The starting design is a 65-residue minibinder that lays two helices and a tail against a DUF3806 domain-containing protein from Capnocytophaga.

Target sequence: MSYTQDNFQDWIFYIDDKMDDFTQNFAQQHHLTLDYSIQSLDDLEQWIFTNFENNTLLIENAKLLDLLTIYIGETFRKHIGGKWVMNTENKKNAYYMLPVLWSENFKGVIYKSPRTYATACISRKKGNYISTILKNNMADMGIEVGE

Starting design: MENLSKEERKKKGEETLEELRKIREDFINALSGSPEEVEKAYKTYEKKWIFIVGENFDYLPKELQ

Folding the sequences together gives this model.
């Protein structure tokens, strides 16, 4: 768990290995194409709310939620840039000791929280909730949305 | 989702931030404990935070969305 800067750096260090396994093995097992595309976010969102009736069930599956967080976050990073950061110093920060994405180039919403996107989509069952967040961020930054 | 007034949406956002502040203070107060107690408190903090934000995402200040 990422409650110290050392633990957080270890978490970052293993991102690539976790995503290699997730995008190849998990994706094949569940008939998903996890290629960090915008469409993949919709496909993954559909899979999430089809397999988890409510947020409590997903949150209790900490290992899967961690993988979903990383995949969504890495997808965001490939489209809008940014770095994983964790604030361990400012107790008044809303994301105190929680991993988020940050970039000096982010506009409007300066901290992105991929973990909360995974839980937010279940309650809404929209099918494009996560990708809409990404597209809105791209629009705010003047980045063209691909097909 | 709900067709809330501007004042009702603002109130829900404020209530959500207050809930997040309370769970953050609970975790901070636990930091003086044993490593095992801190680990347990962090897991509780993280789970509560993710649940509250997930349920109330649309009412948060925009900089938290």
């Amino acid at each position: 768990m990422s409650y110290t800067q050392d633990n957080f750096q270890d978490w970052i260090f293993y991102i690539d290995d976790k995503m290699d396994d997730f995008t190849q093995n998990f994706a094949q097992q569940h008939h998903l194409t996890l290629d960090y595309s915008i469409q993949s976010l919709d496909d993954l969102e559909q899979w999430i709310f089809t397999n988890f009736e409510n947020n409590t069930l997903l949150i209790e599956n900490a290992k899967l939620l961690d993988l979903l967080t990383i995949y969504i976050g890495e997808t965001f990073r490939k489209h809008i840039g940014g770095k994983w950061v964790m604030n361990t110093e400012n107790k008044k920060n809303a994301y105190y000791m929680l991993p988020v994405l940050w970039s000096e180039n982010f506009k409007g919403v300066i901290y992105k929280s991929p973990r909360t996107y995974a839980t937010a989509c279940i309650s809404r069952k929209k099918g494009n909730y996560i990708s809409t967040i990404l597209k809105n961020n791209m629009a705010d930054m003047g980045i063209e949305v691909g097909e | 989702m709900e067709n809330l007034s501007k004042e009702e949406r603002k109130k829900k956002g404020e209530e959500t931030l207050e809930e997040l502040r309370k769970i953050r203070e609970d975790f901070i107060n636990a930091l003086s404990g044993s490593p095992e107690e801190v680990e347990k408190a962090y897991k509780t903090y993280e789970k509560k935070w993710i649940f509250i934000v997930g349920e109330n995402f649309d009412y948060l200040p925009k900089e938290l969305q």

The binder's first helix meets the target loop around Tyr96. Its second runs from target Tyr3 past Leu98 to the helices bearing Ile59, Arg115 and Arg124, and its tail lies beside target Tyr95. All structures and binding outcomes here are computed, with no experiment behind them. Each trial mutates the reference, the best binder so far, which changes only when a variant improves on it.

Trial 1 combines phenylalanine 27 to isoleucine, glutamate 39 to arginine, glutamate 46 to arginine and valine 53 to threonine. Predicted binding strength shrinks sharply, and the binder cannot be placed reliably. Glu46 pairs with target Arg115 in the reference, so charge repulsion is one plausible cause.

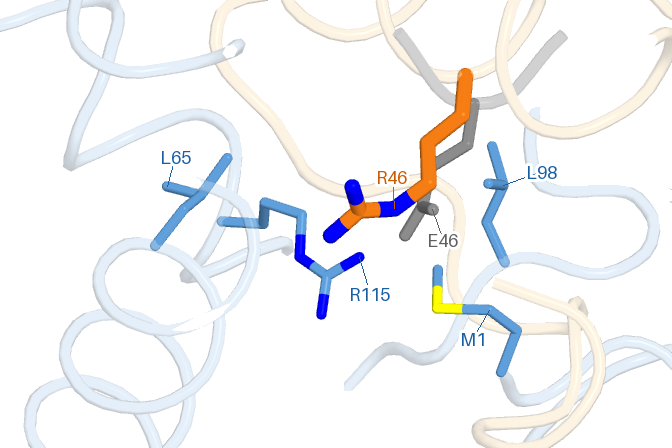
Glutamate 46 to arginine, overlaid on the reference pose, with the old side chain gray, the new orange, and target residues including Leu98 and Arg115 blue. Throughout, dashed lines are the polar contacts of just the one model drawn; some don't hold up in repeat predictions, and the text doesn't count them.

Trial 2 makes tyrosine 42 to phenylalanine, glycine 54 to aspartate, phenylalanine 57 to proline and glutamine 65 to aspartate. In this model, the binder appears far worse, with no dependable bound arrangement. Proline removes a ring nestled among target Tyr117, Ala120, Tyr129 and Ile133 and may distort the helix, though the other mutations could contribute.

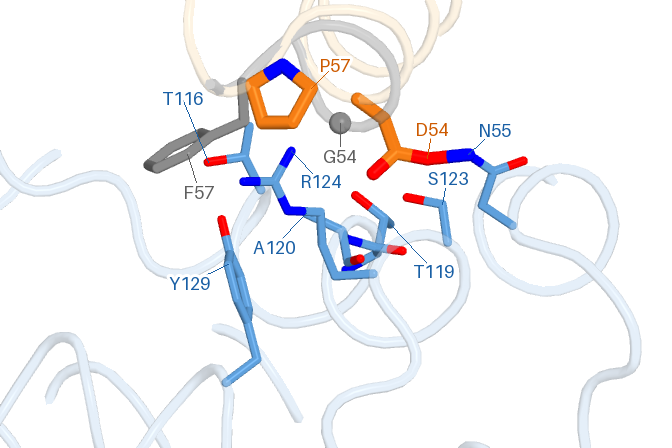
Glycine 54 to aspartate and phenylalanine 57 to proline, near target Ala120, Arg124 and Tyr129.

Trial 3 brings phenylalanine 27 to methionine, tyrosine 45 to phenylalanine, isoleucine 50 to valine and valine 53 to isoleucine. What they produce is weaker predicted binding. Target Tyr96 loses its packing against binder residue 27 and its backbone hydrogen bond to residue 45, while residue 50 stops bonding to target Thr119. Even conservative mutations can remove specific contacts.

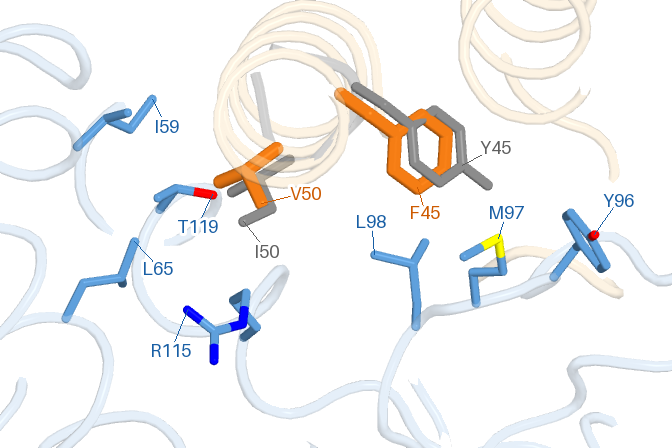
Isoleucine 50 to valine and tyrosine 45 to phenylalanine, near target Ile59, Tyr96 and Thr119.

Trial 4, tryptophan 49 to histidine, boosts predicted affinity and becomes the reference. The smaller ring stays against target Tyr95 and Leu98 but gives up target Thr116 and a bond to the target's Ala94 backbone. Binder Arg24 and Glu46 gain packing with target Lys92 and Arg115, respectively, so less bulk may let the binder settle better.

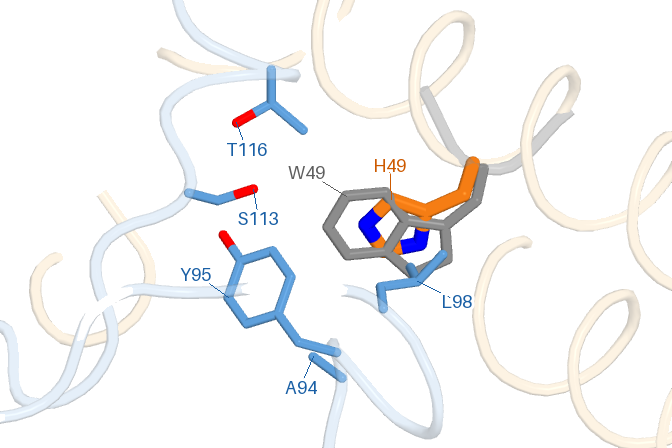
Tryptophan 49 to histidine, near target Ala94, Tyr95, Leu98 and Thr116.

Trial 5 is isoleucine 50 to leucine. With it, the target is expected to be held more tightly, and it is carried forward. Leucine keeps contact with target Ile59, Leu65 and Arg115 and adds packing against target Thr119, suggesting that its branching fits better. Binder His49 also gains a hydrogen bond to target Arg115.

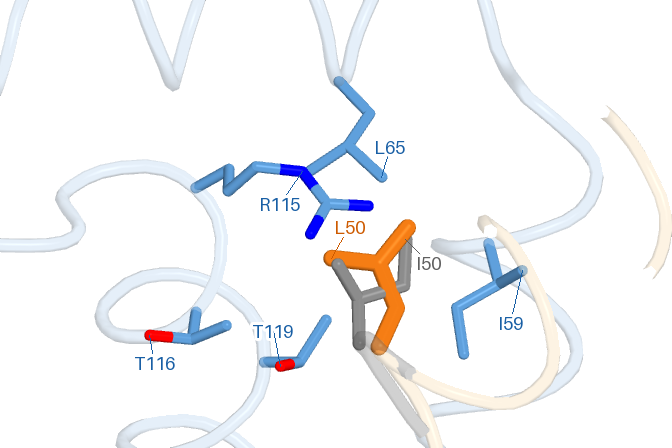
Isoleucine 50 to leucine, among target Ile59, Leu65, Arg115 and Thr119.

Given phenylalanine 51 to lysine in trial 6, the binder is predicted to bind worse. Lysine trades packing against target Ile59 for a hydrogen bond to target Thr56, and binder Glu55 loses its bond to target Asn55. The polar contact seems a poor replacement for nonpolar cover.

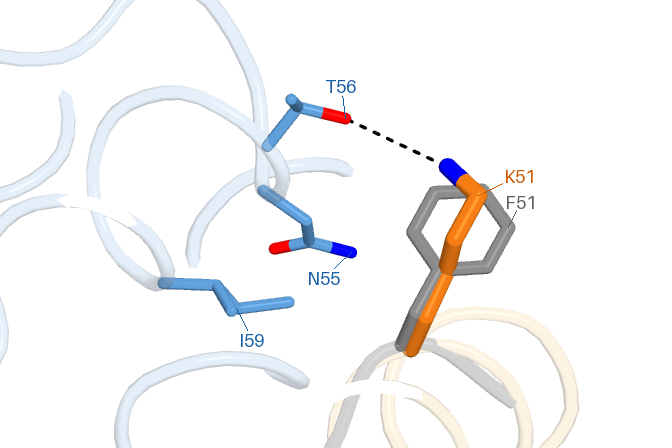
Phenylalanine 51 to lysine, near target Asn55, Thr56 and Ile59.

Trial 7 combines phenylalanine 51 to threonine, glycine 54 to tryptophan, asparagine 56 to tryptophan and lysine 62 to tyrosine. Computed binding strength falls. Trp54 reaches target Asn55 and Ile59, and Tyr62 reaches target Gly108, Val109 and Asp140. However, Thr51 only grazes target Ile59, and binder His49 loses its bond to target Arg115. Gains at the edge apparently fail to offset central losses.

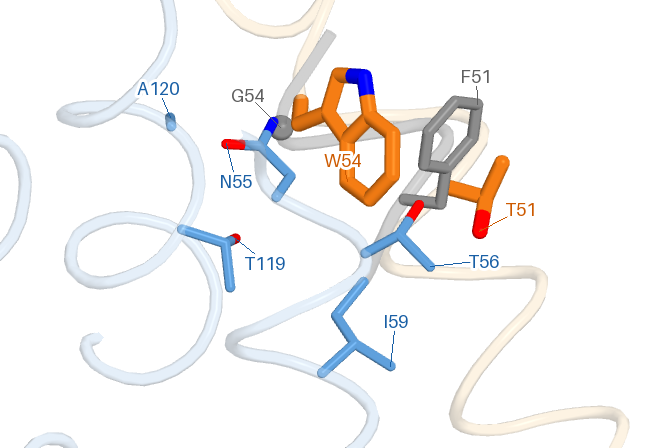
Glycine 54 to tryptophan and phenylalanine 51 to threonine, near target Asn55 and Ile59.

Trial 8 makes phenylalanine 27 to isoleucine, isoleucine 28 to glutamine, glutamate 46 to glutamine and aspartate 58 to valine. The modelled binder appears much worse and finds no convincing position. Possible causes include disturbed packing around target Tyr96 and removal of the carboxylate linking binder Asp58 to target Arg124 and Tyr129.

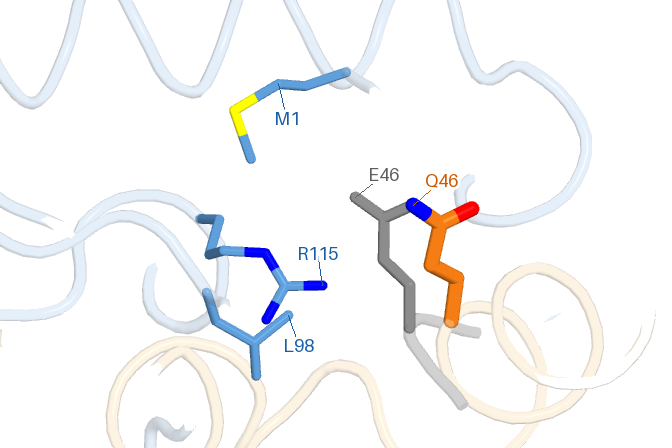
Glutamate 46 to glutamine, overlaid on the reference pose near target Leu98 and Arg115.

Trial 9, tyrosine 45 to alanine, produces far weaker predicted binding, with no trustworthy placement. Tyrosine rests on target Leu98 and hydrogen-bonds to the backbone of target Tyr96. Alanine lacks both ring and hydroxyl, so this lone mutation points to Tyr45 as an anchor.

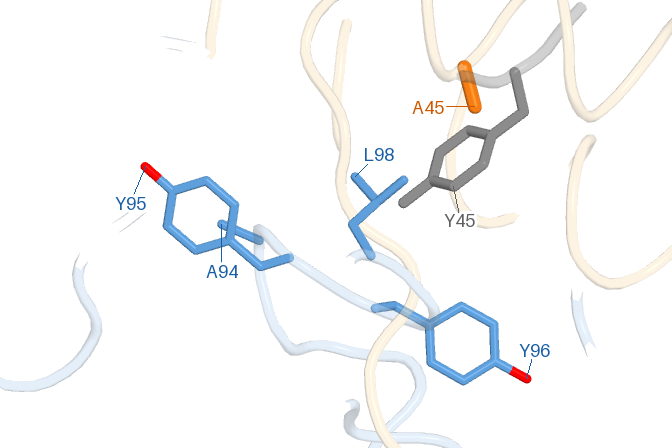
Tyrosine 45 to alanine, overlaid on the reference pose near target Tyr96 and Leu98.

Trial 10 joins tyrosine 42 to glutamine, phenylalanine 51 to isoleucine, glutamate 55 to asparagine and lysine 62 to leucine. The set severely compromises predicted affinity. Where Tyr42 spans target Ser2, Tyr3, Met97 and Leu98, glutamine keeps only Tyr3. Binder positions 51 and 55 also loosen, so the damage may be shared along the helix.

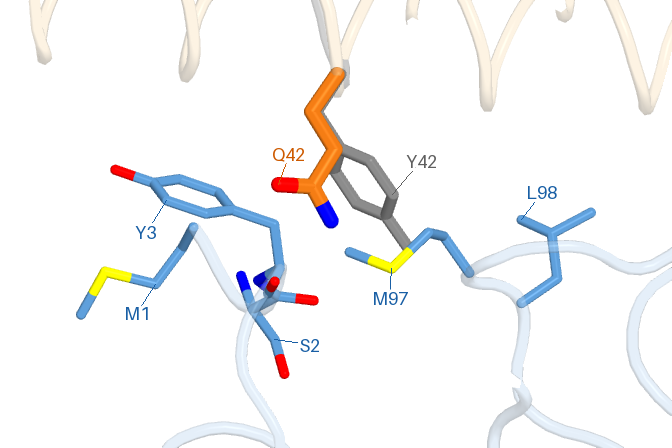
Tyrosine 42 to glutamine, near target Ser2, Tyr3, Met97 and Leu98.

Trial 11 brings proline 35 to leucine, glycine 54 to asparagine, glutamate 55 to arginine and phenylalanine 57 to proline. Should these be adopted, the target is expected to be held far more weakly. No reliable complex emerges. As in trial 2, losing the Phe57 ring is a suspect, but both trials also replace Gly54, whose backbone bonds to target Arg124.

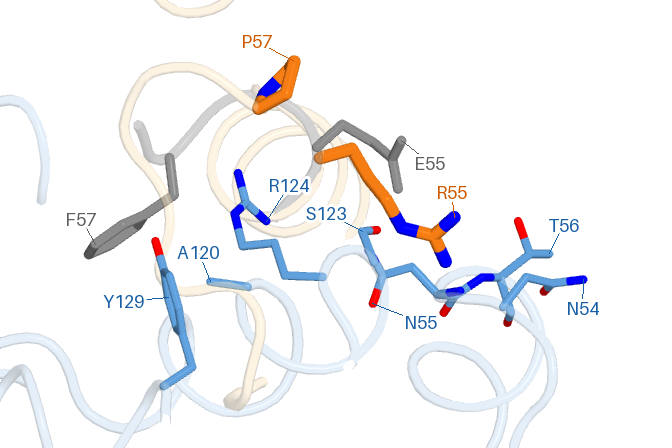
Phenylalanine 57 to proline and glutamate 55 to arginine, overlaid on the reference pose near target Asn55, Arg124 and Tyr129.

Given arginine 24 to methionine in trial 12, the binder is predicted to bind about the same. Methionine drops the hydrogen bond to the target's Lys91 backbone but lies against that residue and target Tyr96, suggesting that the charge is dispensable.

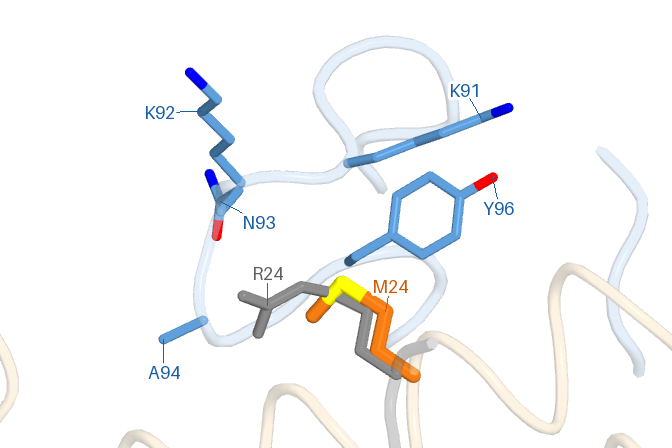
Arginine 24 to methionine, near target Lys91 and Tyr96.

For trial 13, arginine 24 to glutamine, computed binding strength persists. Glutamine bonds to the backbone of target Asn93 as well as Lys91, without evident benefit. The position seems tolerant, and the reference keeps arginine.

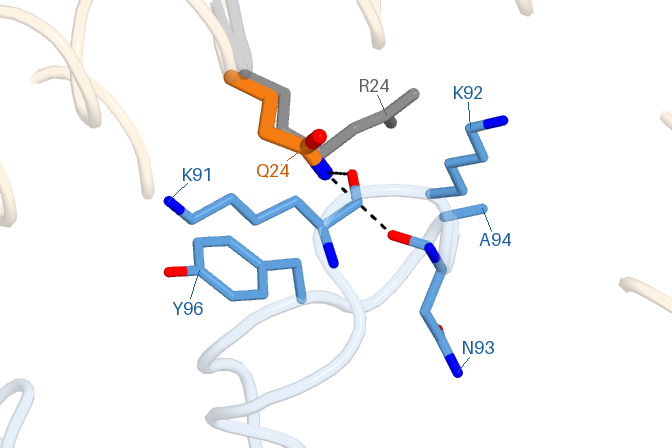
Arginine 24 to glutamine, near target Lys91, Asn93 and Tyr96.

Trial 14 combines glycine 33 to lysine, glutamate 46 to isoleucine, phenylalanine 51 to lysine and glutamate 63 to tyrosine. In this model, they leave the binder worse at binding. Ile46 scarcely reaches glutamate's partners, target Leu98 and Arg115, and Lys51 only brushes target Ile59. Trial 6 suggests the lysine explains at least part of the decline.

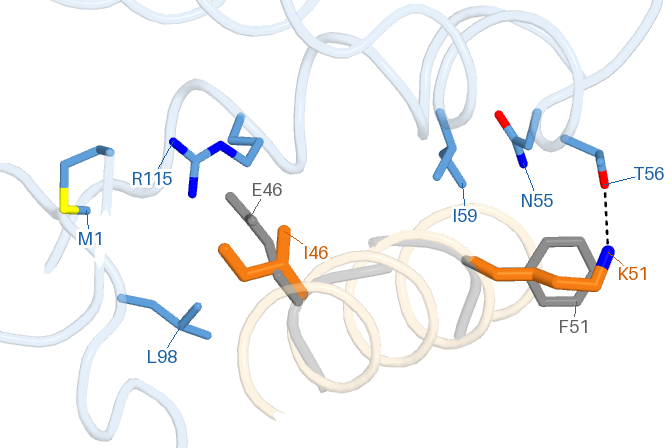
Glutamate 46 to isoleucine and phenylalanine 51 to lysine, near target Ile59, Leu98 and Arg115.

Trial 15 makes glutamate 14 to leucine, leucine 50 to valine, valine 53 to alanine and glutamate 63 to tyrosine. Together they produce tighter predicted binding, and all enter the reference. Val50 lets go of target Leu65 but keeps its other partners. Ala53 recedes from target Thr116 while binder Phe57 gains contact with it, so smaller side chains may help seat the helix. Leu14 and Tyr63 make little or no contact, and no single mutation can be credited.

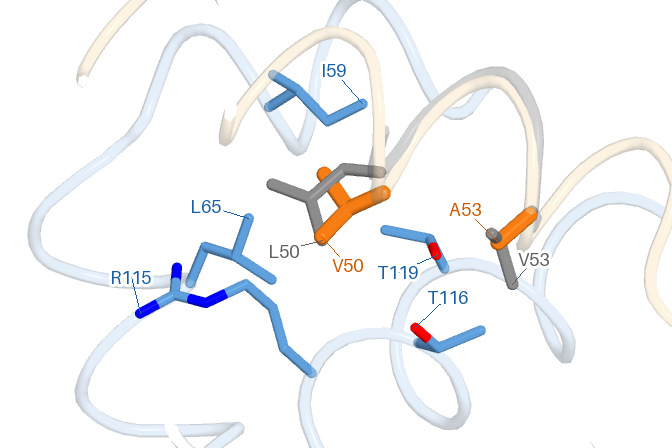
Leucine 50 to valine and valine 53 to alanine, near target Ile59, Thr116 and Thr119.

Trial 16, proline 61 to alanine, greatly compromises predicted affinity. Neither residue touches the target consistently, and lost packing between binder Glu46 and target Arg115 hardly explains so large a drop. Proline's rigidity may help orient the tail.

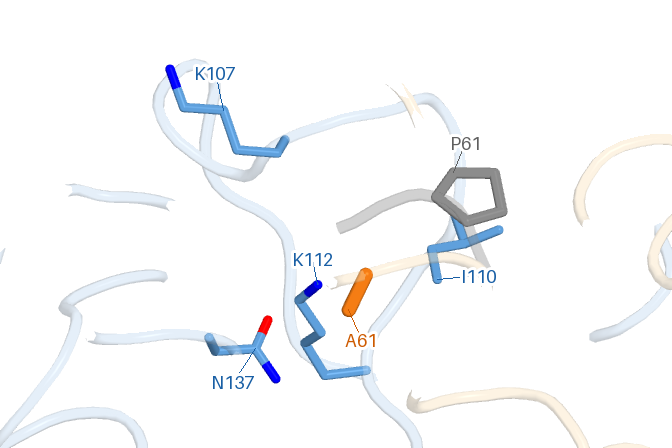
Proline 61 to alanine, with the reference binder overlaid on the new pose and target Ile110 and Lys112 drawn.

Trial 17 applies phenylalanine 51 to lysine to the current reference. The target is expected to be held more weakly. This time lysine does lie against target Ile59, yet binder Glu55 again loses its bond to target Asn55. The ring may both pack better and support that neighbouring bond.

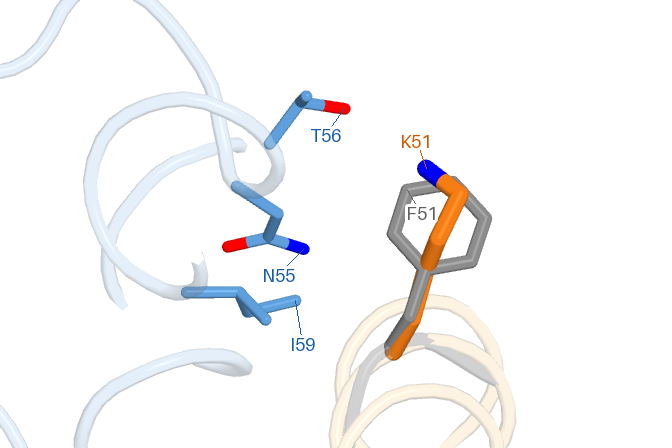
Phenylalanine 51 to lysine, beside target Asn55, Thr56 and Ile59.

Given valine 50 to glutamine in trial 18, the binder is predicted to bind worse. The backbone bond to target Thr119 survives, but packing against it disappears. A polar amide probably suits the nonpolar surface around target Ile59 poorly.

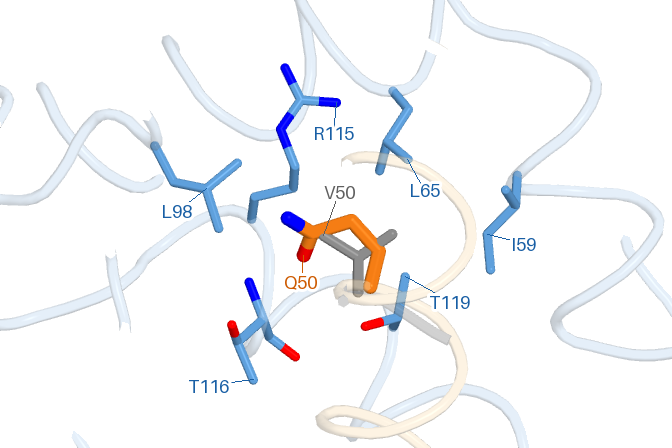
Valine 50 to glutamine, near target Ile59, Arg115 and Thr119.

The best design is the trial 15 variant, predicted to bind far better than the start. It carries glutamate 14 to leucine, tryptophan 49 to histidine, isoleucine 50 to valine, valine 53 to alanine and glutamate 63 to tyrosine.

Final design: MENLSKEERKKKGLETLEELRKIREDFINALSGSPEEVEKAYKTYEKKHVFIAGENFDYLPKYLQ

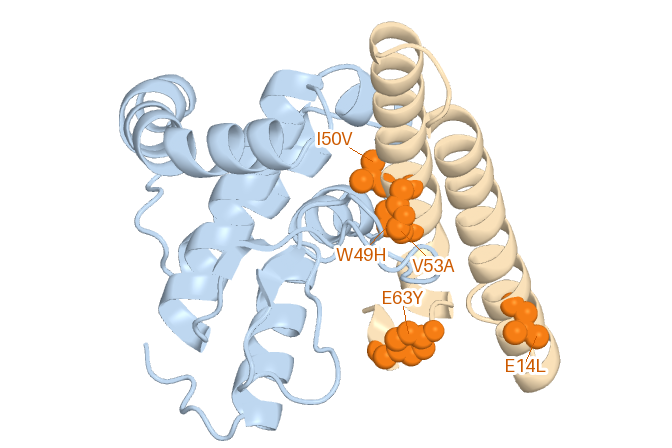
The final complex, with the target pale blue, the binder pale orange and side chains that differ from the start as orange spheres.

Against this target, the predictions favor a row of aromatic side chains on the binder's second helix. Single mutations support Tyr45, at target Tyr96 and Leu98, and Phe51, over target Ile59. Grouped mutations point less firmly to Tyr42 by target Met97, Phe57 by target Tyr117, and the first helix's Phe27 and Ile28. They also suggest keeping acidic Glu46 and Asp58 opposite target Arg115 and Arg124.

Between these contacts, the predictions prefer histidine over tryptophan at binder position 49 and an aliphatic residue at 50, where leucine beats isoleucine and valine appears in both a better and a worse combination. Position 24 accepts methionine or glutamine. The predictions disfavor alanine at 45, glutamine at 50, lysine at 51, combinations placing proline at 57, and alanine in place of Pro61, which matters despite making no steady contact with the target.